Designing an antibody Fv against glycine cleavage system H protein

The target is the glycine cleavage system H protein from Leptospira biflexa serovar Patoc.

Target sequence: MADTQAKDGYYYTEKHEWVKVEGDVALIGITDFAQNALGDIVFIDLPKPGKQIKAKDSLGTIESVKAAEDLYSPISGEVVETNATLGSNPQAVNAEPFDTWMVKLKNIQTSELGGLLTAAQYKEYVSKLD

Starting heavy and light chains, each numbered sequentially: VH: QVQLVQSGAEVKKPGSSVKVSCKASGGTFNAPRVSWVRQAPGQGLEYLGYINLDTDEARYNQKFKGRVTITADKSTSTAYMELSSLRSEDTAVYYCARHSMSLFEEIPEFYWGQGTMVTVSS VL: DVVMTQSPLSLPVTLGQPASISCRSSQSLVFNKSNTELYWFQQRPGQSPRRLIYKVSNRDSGVPDRFSGSGSGTDFTLKISRVEAEDVGVYYCMQGIGAFLTFGQGTKLEIK

Here is the predicted structure of the unmutated complex.
């Protein structure tokens, strides 16, 4: 469980979103740190396919038993798909945060990854938080 | 300096509708939400709902469901609130507020518009 | 919905004296150890609200140090150490933990 703070090959924001590039698309989710801070997730509101997203735009809202938090995009792109299983099983984000993608983007700009944290940088960032 | 500028005061008859605008100007806003709050004369603040400018998703306080419609135009950084089937009880100052909903931010952004007086009288 | 309850609703104060306003929430506003989502706003006569305090105890930019916030969990207090004439107005607590914002009823501060 200590090794689940970050996955190598993913990129991270300081708001605890991750992005994984697969071919010409990007998958977006939240980290183990974020899901643990939020607690049991009960509702997730995500954008419709076709929305144009800029880096740092809000992608929607995650609600837990104790709090509501906006999800922000690490990179720019067009929403291709949202993870349909999250409508009936939002707790999958709690159980497998790095394997449970929430939004898929196409037409991404891979140069924007240079502004994000690597797994090592994200682990260091989190280690400084209380 | 960043500011939210709302449309001017309105005098309306019962049964009609009103549409109030809220435009961000004078700087860069990173907060995605515009919330709408009203204040009847001598009363407290009452929440109507919000829109996310980045997703165009709107959510409403159930008390106003069916009478309020919140929309936005991201290209002009403007949100709109429309309240239909007006009654005298809807006489109030209507405020927009632009804010973030990020629990991981140290200092969340929160800005109020100047308010728009809507008077409903026969 | 998170219900916010303020007391008193009317607060007449002698100029230069302290004032204290209580706010209670129907559920915990704690997100984590460093973030409890309780906010205070001041509304001067004829003006829109202005944020005074964010996250229980942090003064916003330009807010005088005579204003202080405290509390935890569900019980919170706004204090003014020495009331000045410019402090006349209505004070609101607000929660930011849920998707919808909710406000206390407001406390009208007057100089008597």
């Amino acid at each position: 469980m200590a090794d689940t703070q970050a996955k190598d090959g993913y990129y991270y924001t300081e708001k605890h979103e991750w992005v994984k590039v697969e071919g010409d698309v990007a998958l977006i989710g939240i980290t183990d740190f974020a899901q643990n801070a939020l607690g049991d997730i009960v509702f997730i509101d995500l954008p419709k396919p076709g929305k144009q997203i800029k880096a740092k735009d809000s992608l929607g809202t995650i609600e837990s038993v104790k709090a509501a938090e906006d999800l922000y995009s690490p990179i720019s792109g067009e929403v291709v798909e949202t993870n349909a299983t999250l409508g009936s099983n939002p707790q999958a984000v709690n159980a497998e945060p790095f394997d449970t993608w929430m939004v898929k983007l196409k037409n991404i700009q891979t140069s924007e990854l240079g502004g994000l944290l690597t797994a090592a940088q994200y682990k260091e960032y989190v280690s400084k938080l209380d | 300096q960043v500011q939210l500028v709302q449309s001017g005061a309105e005098v309306k008859k019962p049964g009609s509708s009103v549409k109030v605008s809220c435009k961000a100007s004078g700087g860069t806003f990173n907060a995605p939400r515009v919330s709408w709050v009203r204040q009847a004369p001598g009363q407290g603040l009452e929440y109507l709902g919000y829109i996310n400018l980045d997703t165009d998703e709107a959510r409403y306080n159930q008390k106003f469901k069916g009478r309020v419609t919140i929309t936005a135009d991201k290209s002009t950084s403007t949100a709109y609130m429309e309240l239909s089937s007006l009654r005298s009880e809807d006489t109030a100052v209507y405020y927009c507020a632009r804010h973030s909903m990020s629990l991981f931010e140290e200092i969340p952004e929160f800005y109020w518009g100047q308010g728009t007086m809507v008077t409903v009288s026969s | 919905d998170v219900v916010m309850t303020q007391s008193p609703l009317s607060l007449p104060v002698t100029l230069g004296q302290p004032a204290s306003i209580s706010c209670r929430s129907s559920q915990s506003l704690v997100f984590n150890k460093s973030n409890t989502e309780l906010y205070w706003f001041q509304q001067r006569p004829g003006q829109s609200p202005r944020r005074l305090i964010y996250k229980v105890s942090n003064r916003d930019s330009g807010v005088p140090d005579r204003f202080s916030g405290s509390g935890s969990g569900t019980d919170f207090t706004l204090k003014i150490s020495r009331v000045e004439a410019e402090d006349v107005g209505v004070y609101y607590c607000m929660q930011g933990i849920g998707a919808f914002l909710t406000f206390g009823q407001g406390t009208k501060l007057e100089i008597k």

All structures and binding effects described here are computed predictions that only experiments could confirm.

1. Problem: With the starting design as the reference, what do heavy Ser102Thr, light Val30Tyr and light Ser34Val do together? Solution: Predicted affinity is lower, so the reference stays. In CDR-H3, heavy Ser102 rests against target Tyr72, whereas threonine hydrogen-bonds to target Glu69. In CDR-L1, light Tyr30 gains only a glancing touch on target Lys66, and light Val34 loses serine's faint contact with target Asp130. Heavy Pro32 also leaves target Tyr72. Lost packing on that ring may matter, but no single edit can be blamed.

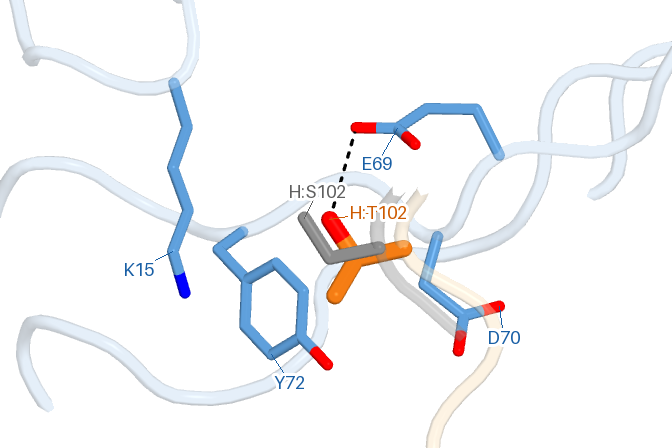
Heavy Ser102Thr near target Lys15, Glu69, Asp70 and Tyr72, with the old side chain gray, the new one orange and target residues blue. Only one of the repeated predictions is pictured each time, with dashes for its possible hydrogen bonds; the discussion ignores those that don't recur across predictions.

2. Problem: How does light Ile97Leu, in CDR-L3, compare with the reference? Solution: Predicted affinity is about the same, and the edit is not kept. Both residues lie against target Ala67 and form a backbone-to-backbone hydrogen bond with target Ala68; leucine also reaches target Lys66. Moving the side chain's branch point apparently preserves what matters here.

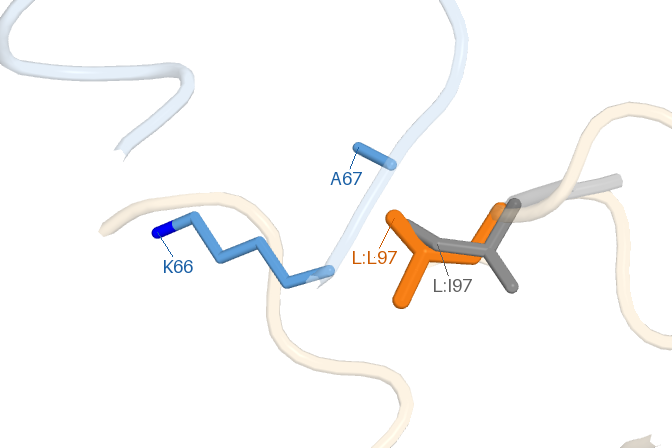
Light Ile97Leu beside target Lys66 and Ala67.

3. Problem: What follows from light Ser34Tyr, in CDR-L1? Solution: The calculation has no real preference, so serine stays. Serine only grazes target Asp130, while the longer tyrosine packs against target Leu129 and hydrogen-bonds to its backbone. These target residues end the chain, where flexibility may make extra contacts worth little.

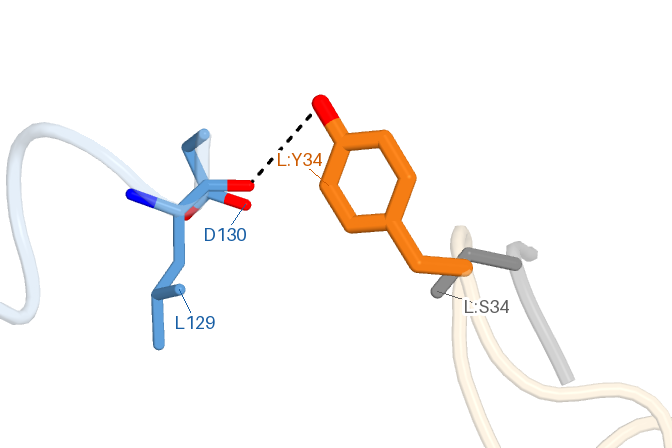
Light Ser34Tyr with target Leu129 and Asp130.

4. Problem: What happens with heavy Asp54Lys in CDR-H2 and heavy Met101Trp in CDR-H3? Solution: The pair is strongly disfavored by the calculation and is dropped. In the reference, heavy Asp54 lies against target Asp57 and Ser58, and heavy Met101 shares a backbone hydrogen bond with target Asp70. The edited antibody sits in a different pose: the lysine forms a salt bridge with target Asp70 and touches target Thr61 and Ala68, while the tryptophan meets target Lys66. The charge reversal, the added bulk or both may upset the original fit.

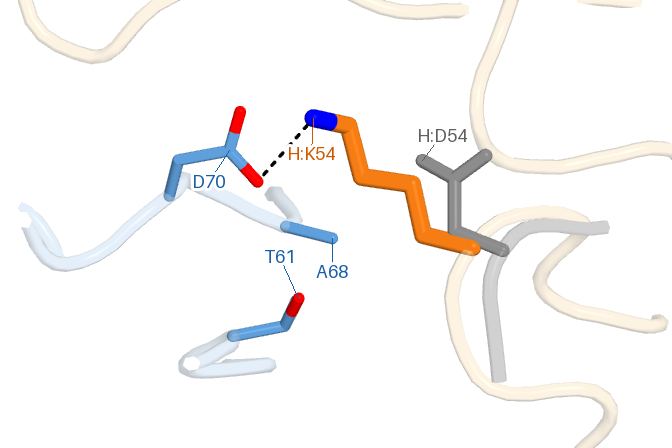
Heavy Asp54Lys with target Thr61, Ala68 and Asp70, the old binder overlaid on the new pose.

5. Problem: How do heavy Asp54Asn and heavy Ser102Gly fare together? Solution: Predicted affinity hardly changes, and the reference stands. Asparagine removes a negative charge near target Asp57, keeps the hydrogen bond to the target Ser58 backbone and bonds through its own backbone to target Lys51. Glycine gives up serine's packing on target Tyr72, and heavy Asp56 loses its salt bridge with target Lys51. The gains and losses may cancel.

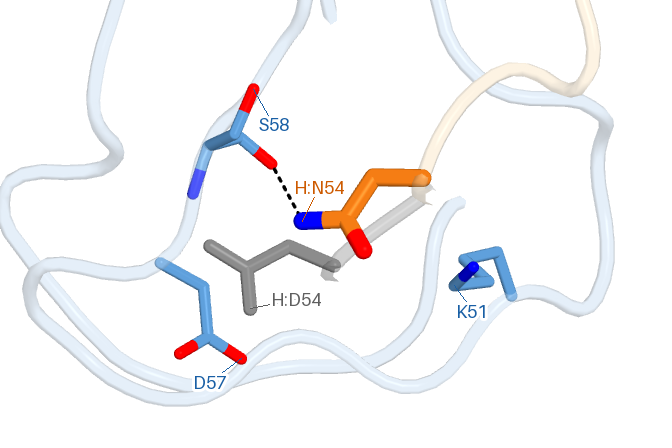
Heavy Asp54Asn near target Lys51, Asp57 and Ser58.

6. Problem: What is the effect of combining heavy Asp54Ser, Met101Asn and Glu105Ile? Solution: Predicted affinity is higher, and this design becomes the reference. Heavy Ser54 removes the like-charge pairing with target Asp57 and hydrogen-bonds to both the side chain and backbone of target Ser58, while its own backbone bonds to target Lys51. Heavy Asn101 keeps the backbone pairing with target Asp70 and adds hydrogen bonds to that residue and the target Ala68 backbone. In CDR-H3, heavy Ile105 packs against target Lys15 and Tyr72, where glutamate only brushed the lysine. Less repulsion and better packing could both help, but their shares cannot be separated.

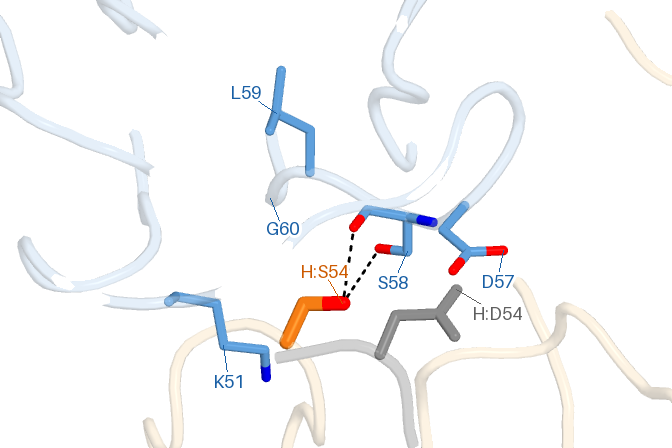
Heavy Asp54Ser among target Lys51, Asp57, Ser58, Leu59 and Gly60.

7. Problem: What does heavy Phe104Met do in CDR-H3? Solution: Predicted affinity is much lower, so phenylalanine stays. Its ring nestles against target His16, Ala34, Ala37 and Glu69, while methionine reaches only the first two. Contacts also shift in CDR-H1 and CDR-H2. Since this is a lone edit, it suggests that hydrophobicity is not enough: the site seems to need a broad, rigid ring to fill it.

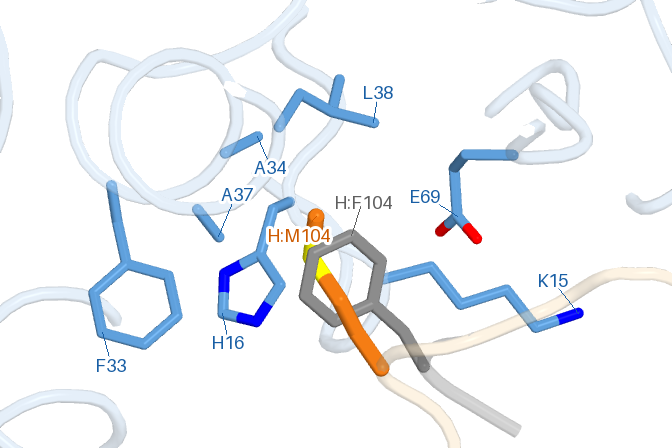
Heavy Phe104Met with target residues including His16, Ala34, Ala37 and Glu69.

8. Problem: How does the design respond to light Ala99Arg, in CDR-L3? Solution: The edit is disfavored by the calculation and is set aside. Alanine scarcely meets target Glu63 and Ala68, whereas arginine packs against the glutamate and forms a salt bridge with it. That gain does not explain the result. Heavy Arg59 already pairs with target Glu63, so a second arginine may not repay the cost of shedding water. Contacts lost elsewhere, including the hydrogen bond from heavy Asn52 to target Thr61, may also count.

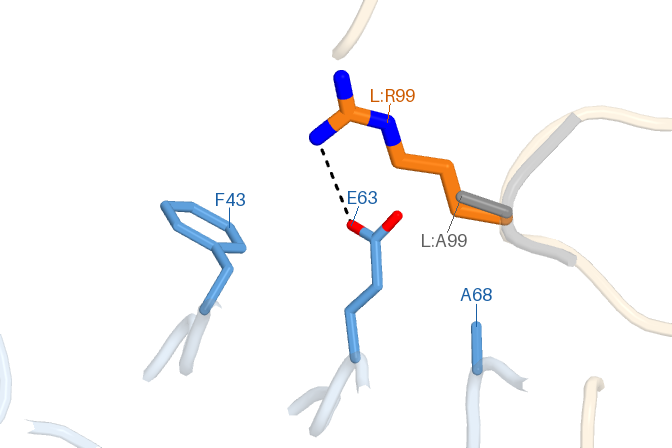
Light Ala99Arg beside target Phe43, Glu63 and Ala68.

9. Problem: What comes of pairing heavy Ser54Asn with light Ile97Leu? Solution: The pair is neither favored nor disfavored by the calculation, and the reference stays. Asparagine preserves serine's hydrogen bonds with target Lys51 and Ser58 and adds packing on the lysine. Leucine again adds contact with target Lys66. Either small, neutral polar residue seems acceptable at heavy position 54.

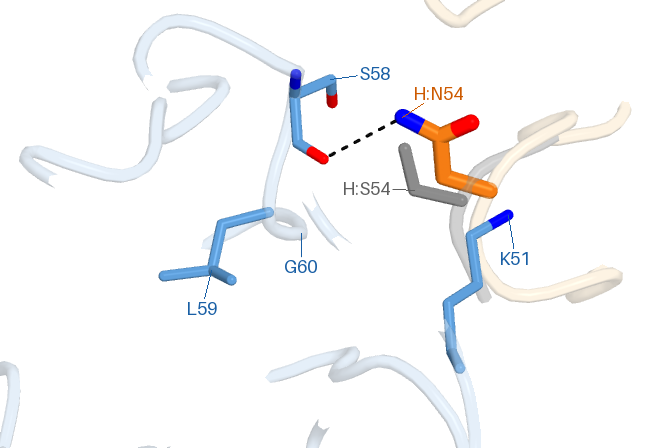
Heavy Ser54Asn with target Lys51, Ser58, Leu59 and Gly60.

10. Problem: What happens with light Phe31Leu, in CDR-L1? Solution: Predicted affinity is essentially unchanged, and phenylalanine is retained. Leucine keeps the packing against target Ala37 and Leu38 and the backbone hydrogen bond to target Lys66, though it loses contact with target Ala67. A smaller hydrophobic side chain appears sufficient to cover this nonpolar patch of helix.

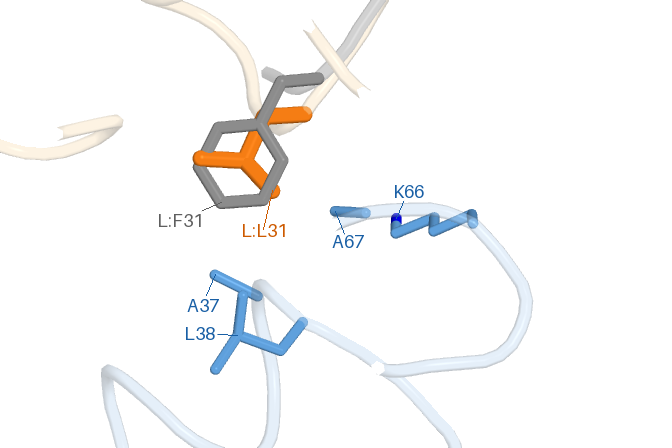
Light Phe31Leu near target Ala37, Leu38, Lys66 and Ala67.

11. Problem: How do heavy Pro32Arg, heavy Arg59Phe and light Phe31Asp act together? Solution: Predicted affinity is far lower, and none is kept. The model cannot place the antibody reliably, so the new contacts are unknown. In the reference, heavy Pro32 in CDR-H1 rests on target Ser58 and Asp70, heavy Arg59 in CDR-H2 forms a salt bridge with target Glu63, and light Phe31 covers target Ala37, Leu38 and Ala67. Removing the salt bridge and putting a charge on a nonpolar patch are plausible causes, though neither is tested alone.

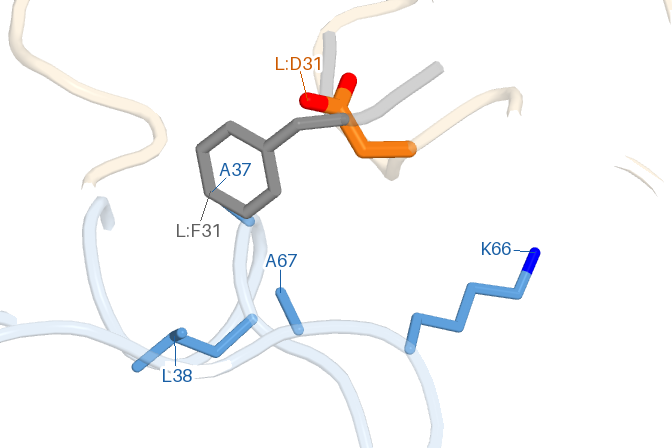
Light Phe31Asp with target Ala37, Leu38, Lys66 and Ala67.

12. Problem: What results from heavy Pro32Tyr, Thr55Asn and Ser100Val? Solution: Computed affinity stays about level, leaving the reference in place. Tyrosine loses proline's contacts and finds no lasting partner. In CDR-H2, heavy Thr55 hydrogen-bonds to target Asp45 and packs along target Asp45, Leu46 and Pro47; asparagine keeps only the last contact. Heavy position 100, in CDR-H3, remains marginal. New contacts from heavy Asn30 to target Asp57 and Ser58 may offset the losses.

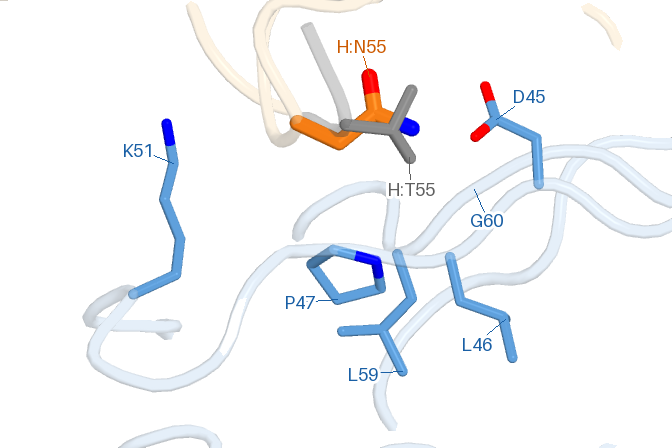
Heavy Thr55Asn with target residues including Asp45, Leu46 and Pro47.

13. Problem: How do heavy Glu57Ser, heavy Ser100Thr and light Lys33Asn compare with the reference? Solution: Predicted affinity is similar, and the edits are not carried forward. In CDR-H2, heavy Ser57 replaces a like-charge contact against target Asp45 with a hydrogen bond. The other two positions have little or no target contact before or after. The relief of repulsion may be too small to show, or may be balanced by changes elsewhere, such as heavy Asn52 losing its bond to target Thr61.

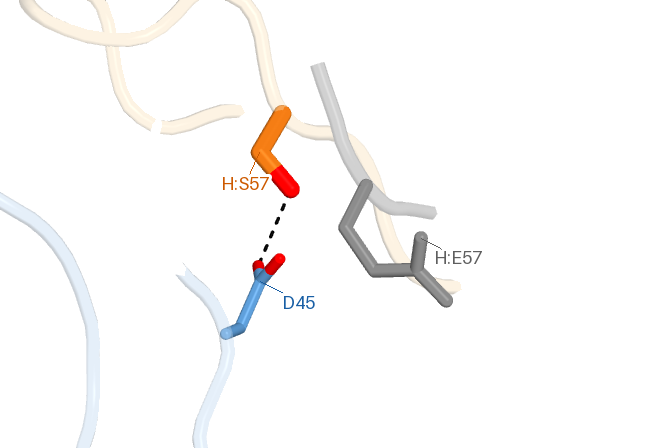
Heavy Glu57Ser beside target Asp45.

14. Problem: What do heavy Asn52His and heavy Asn101Ser do together? Solution: The pair is favored by the calculation and gives the new reference. In CDR-H2, heavy Asn52 hydrogen-bonds only to target Thr61, while histidine bonds to target Ser58 and Thr61 and lies against target Gly60. Heavy Ser101 keeps both backbone hydrogen bonds to target Asp70 but lacks asparagine's bond to target Ala68. Glycine leaves the backbone exposed, which may suit a flat ring, although this trial alone cannot divide the credit.

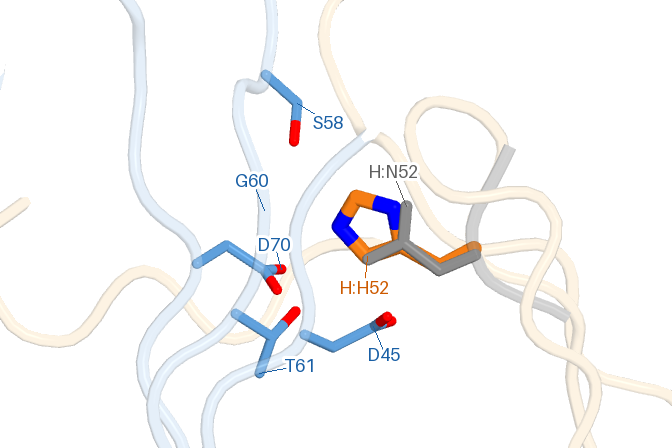
Heavy Asn52His among target Asp45, Ser58, Gly60, Thr61 and Asp70.

15. Problem: What is the effect of heavy His52Asn, with heavy Ser101 left in place? Solution: Predicted affinity is lower, so histidine stays. Asparagine holds on to target Thr61 but loses the bond to target Ser58 and the packing on target Gly60. Heavy Ser101 also trades its backbone pairing with target Asp70 for a side-chain bond. This reversal isolates heavy position 52 and shows that the calculation prefers histidine in this setting.

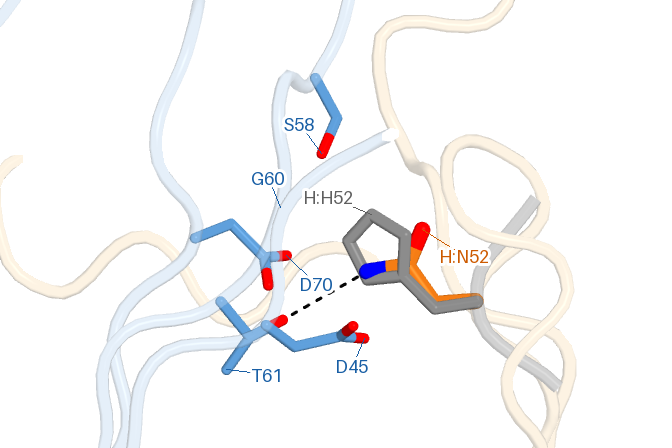
Heavy His52Asn among target Asp45, Ser58, Gly60, Thr61 and Asp70.

16. Problem: How does heavy Glu57Phe fare in CDR-H2? Solution: Predicted affinity is higher, and the edit joins the reference. Glutamate holds a negative charge against target Asp45. Phenylalanine keeps that packing without the charge and also reaches target Phe43, although heavy His52 loses its hydrogen bond to target Thr61. Serine also removes the charge in trial 13 without a net gain, so aromatic packing probably contributes, but the accompanying edits there blur the comparison.

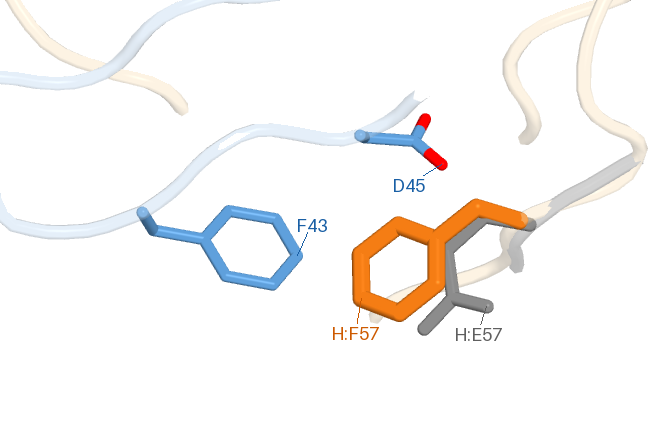
Heavy Glu57Phe beside target Phe43 and Asp45.

The best design overall comes from trial 16. It carries heavy Asn52His, Asp54Ser, Glu57Phe, Met101Ser and Glu105Ile, with the light chain unchanged. Its predicted affinity is much higher than that of the starting design, and its interface is modelled with confidence.

Final heavy and light chains: VH: QVQLVQSGAEVKKPGSSVKVSCKASGGTFNAPRVSWVRQAPGQGLEYLGYIHLSTDFARYNQKFKGRVTITADKSTSTAYMELSSLRSEDTAVYYCARHSSSLFIEIPEFYWGQGTMVTVSS VL: DVVMTQSPLSLPVTLGQPASISCRSSQSLVFNKSNTELYWFQQRPGQSPRRLIYKVSNRDSGVPDRFSGSGSGTDFTLKISRVEAEDVGVYYCMQGIGAFLTFGQGTKLEIK

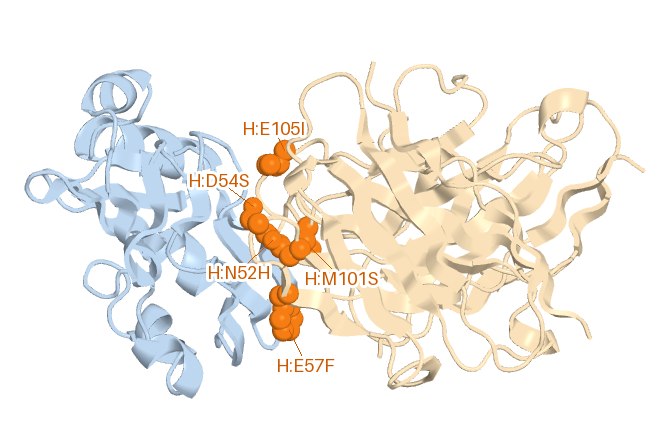
The whole final complex, with the target pale blue, the binder pale orange and side chains that differ from the start as orange spheres.

Against this target, the predictions favor hydrophobic cover for the helical patch around target Ala34, Ala37 and Leu38. Heavy position 104 does much better with an aromatic ring than with methionine, while light position 31 accepts phenylalanine or leucine. Backbone hydrogen bonds from heavy Ser101, heavy Leu103 and light Ile97 hold the target stretch from Ala68 to Asp70, and leucine serves about as well at light position 97. Heavy Arg33 and Arg59 supply positive partners for target Asp70 and Glu63, respectively.

In CDR-H2, the predictions favor histidine at heavy position 52 over target Gly60 and phenylalanine at heavy position 57 beside target Phe43 and Asp45. They also favor a small, neutral polar residue at heavy position 54, a small polar one at heavy 101 and a hydrophobic one at heavy 105, although that evidence comes only from combined edits.

The calculation disfavors removing the heavy Phe104 ring or adding arginine at light position 99. It also argues against combining lysine at heavy 54 with tryptophan at heavy 101, and against the combination that charges light 31 while replacing heavy Pro32 and Arg59. An extra hydrogen bond or salt bridge does not by itself raise predicted affinity. The favored designs keep the existing hydrophobic contacts and bring neutral, well-fitting side chains to the target's acidic Asp45 and Asp57.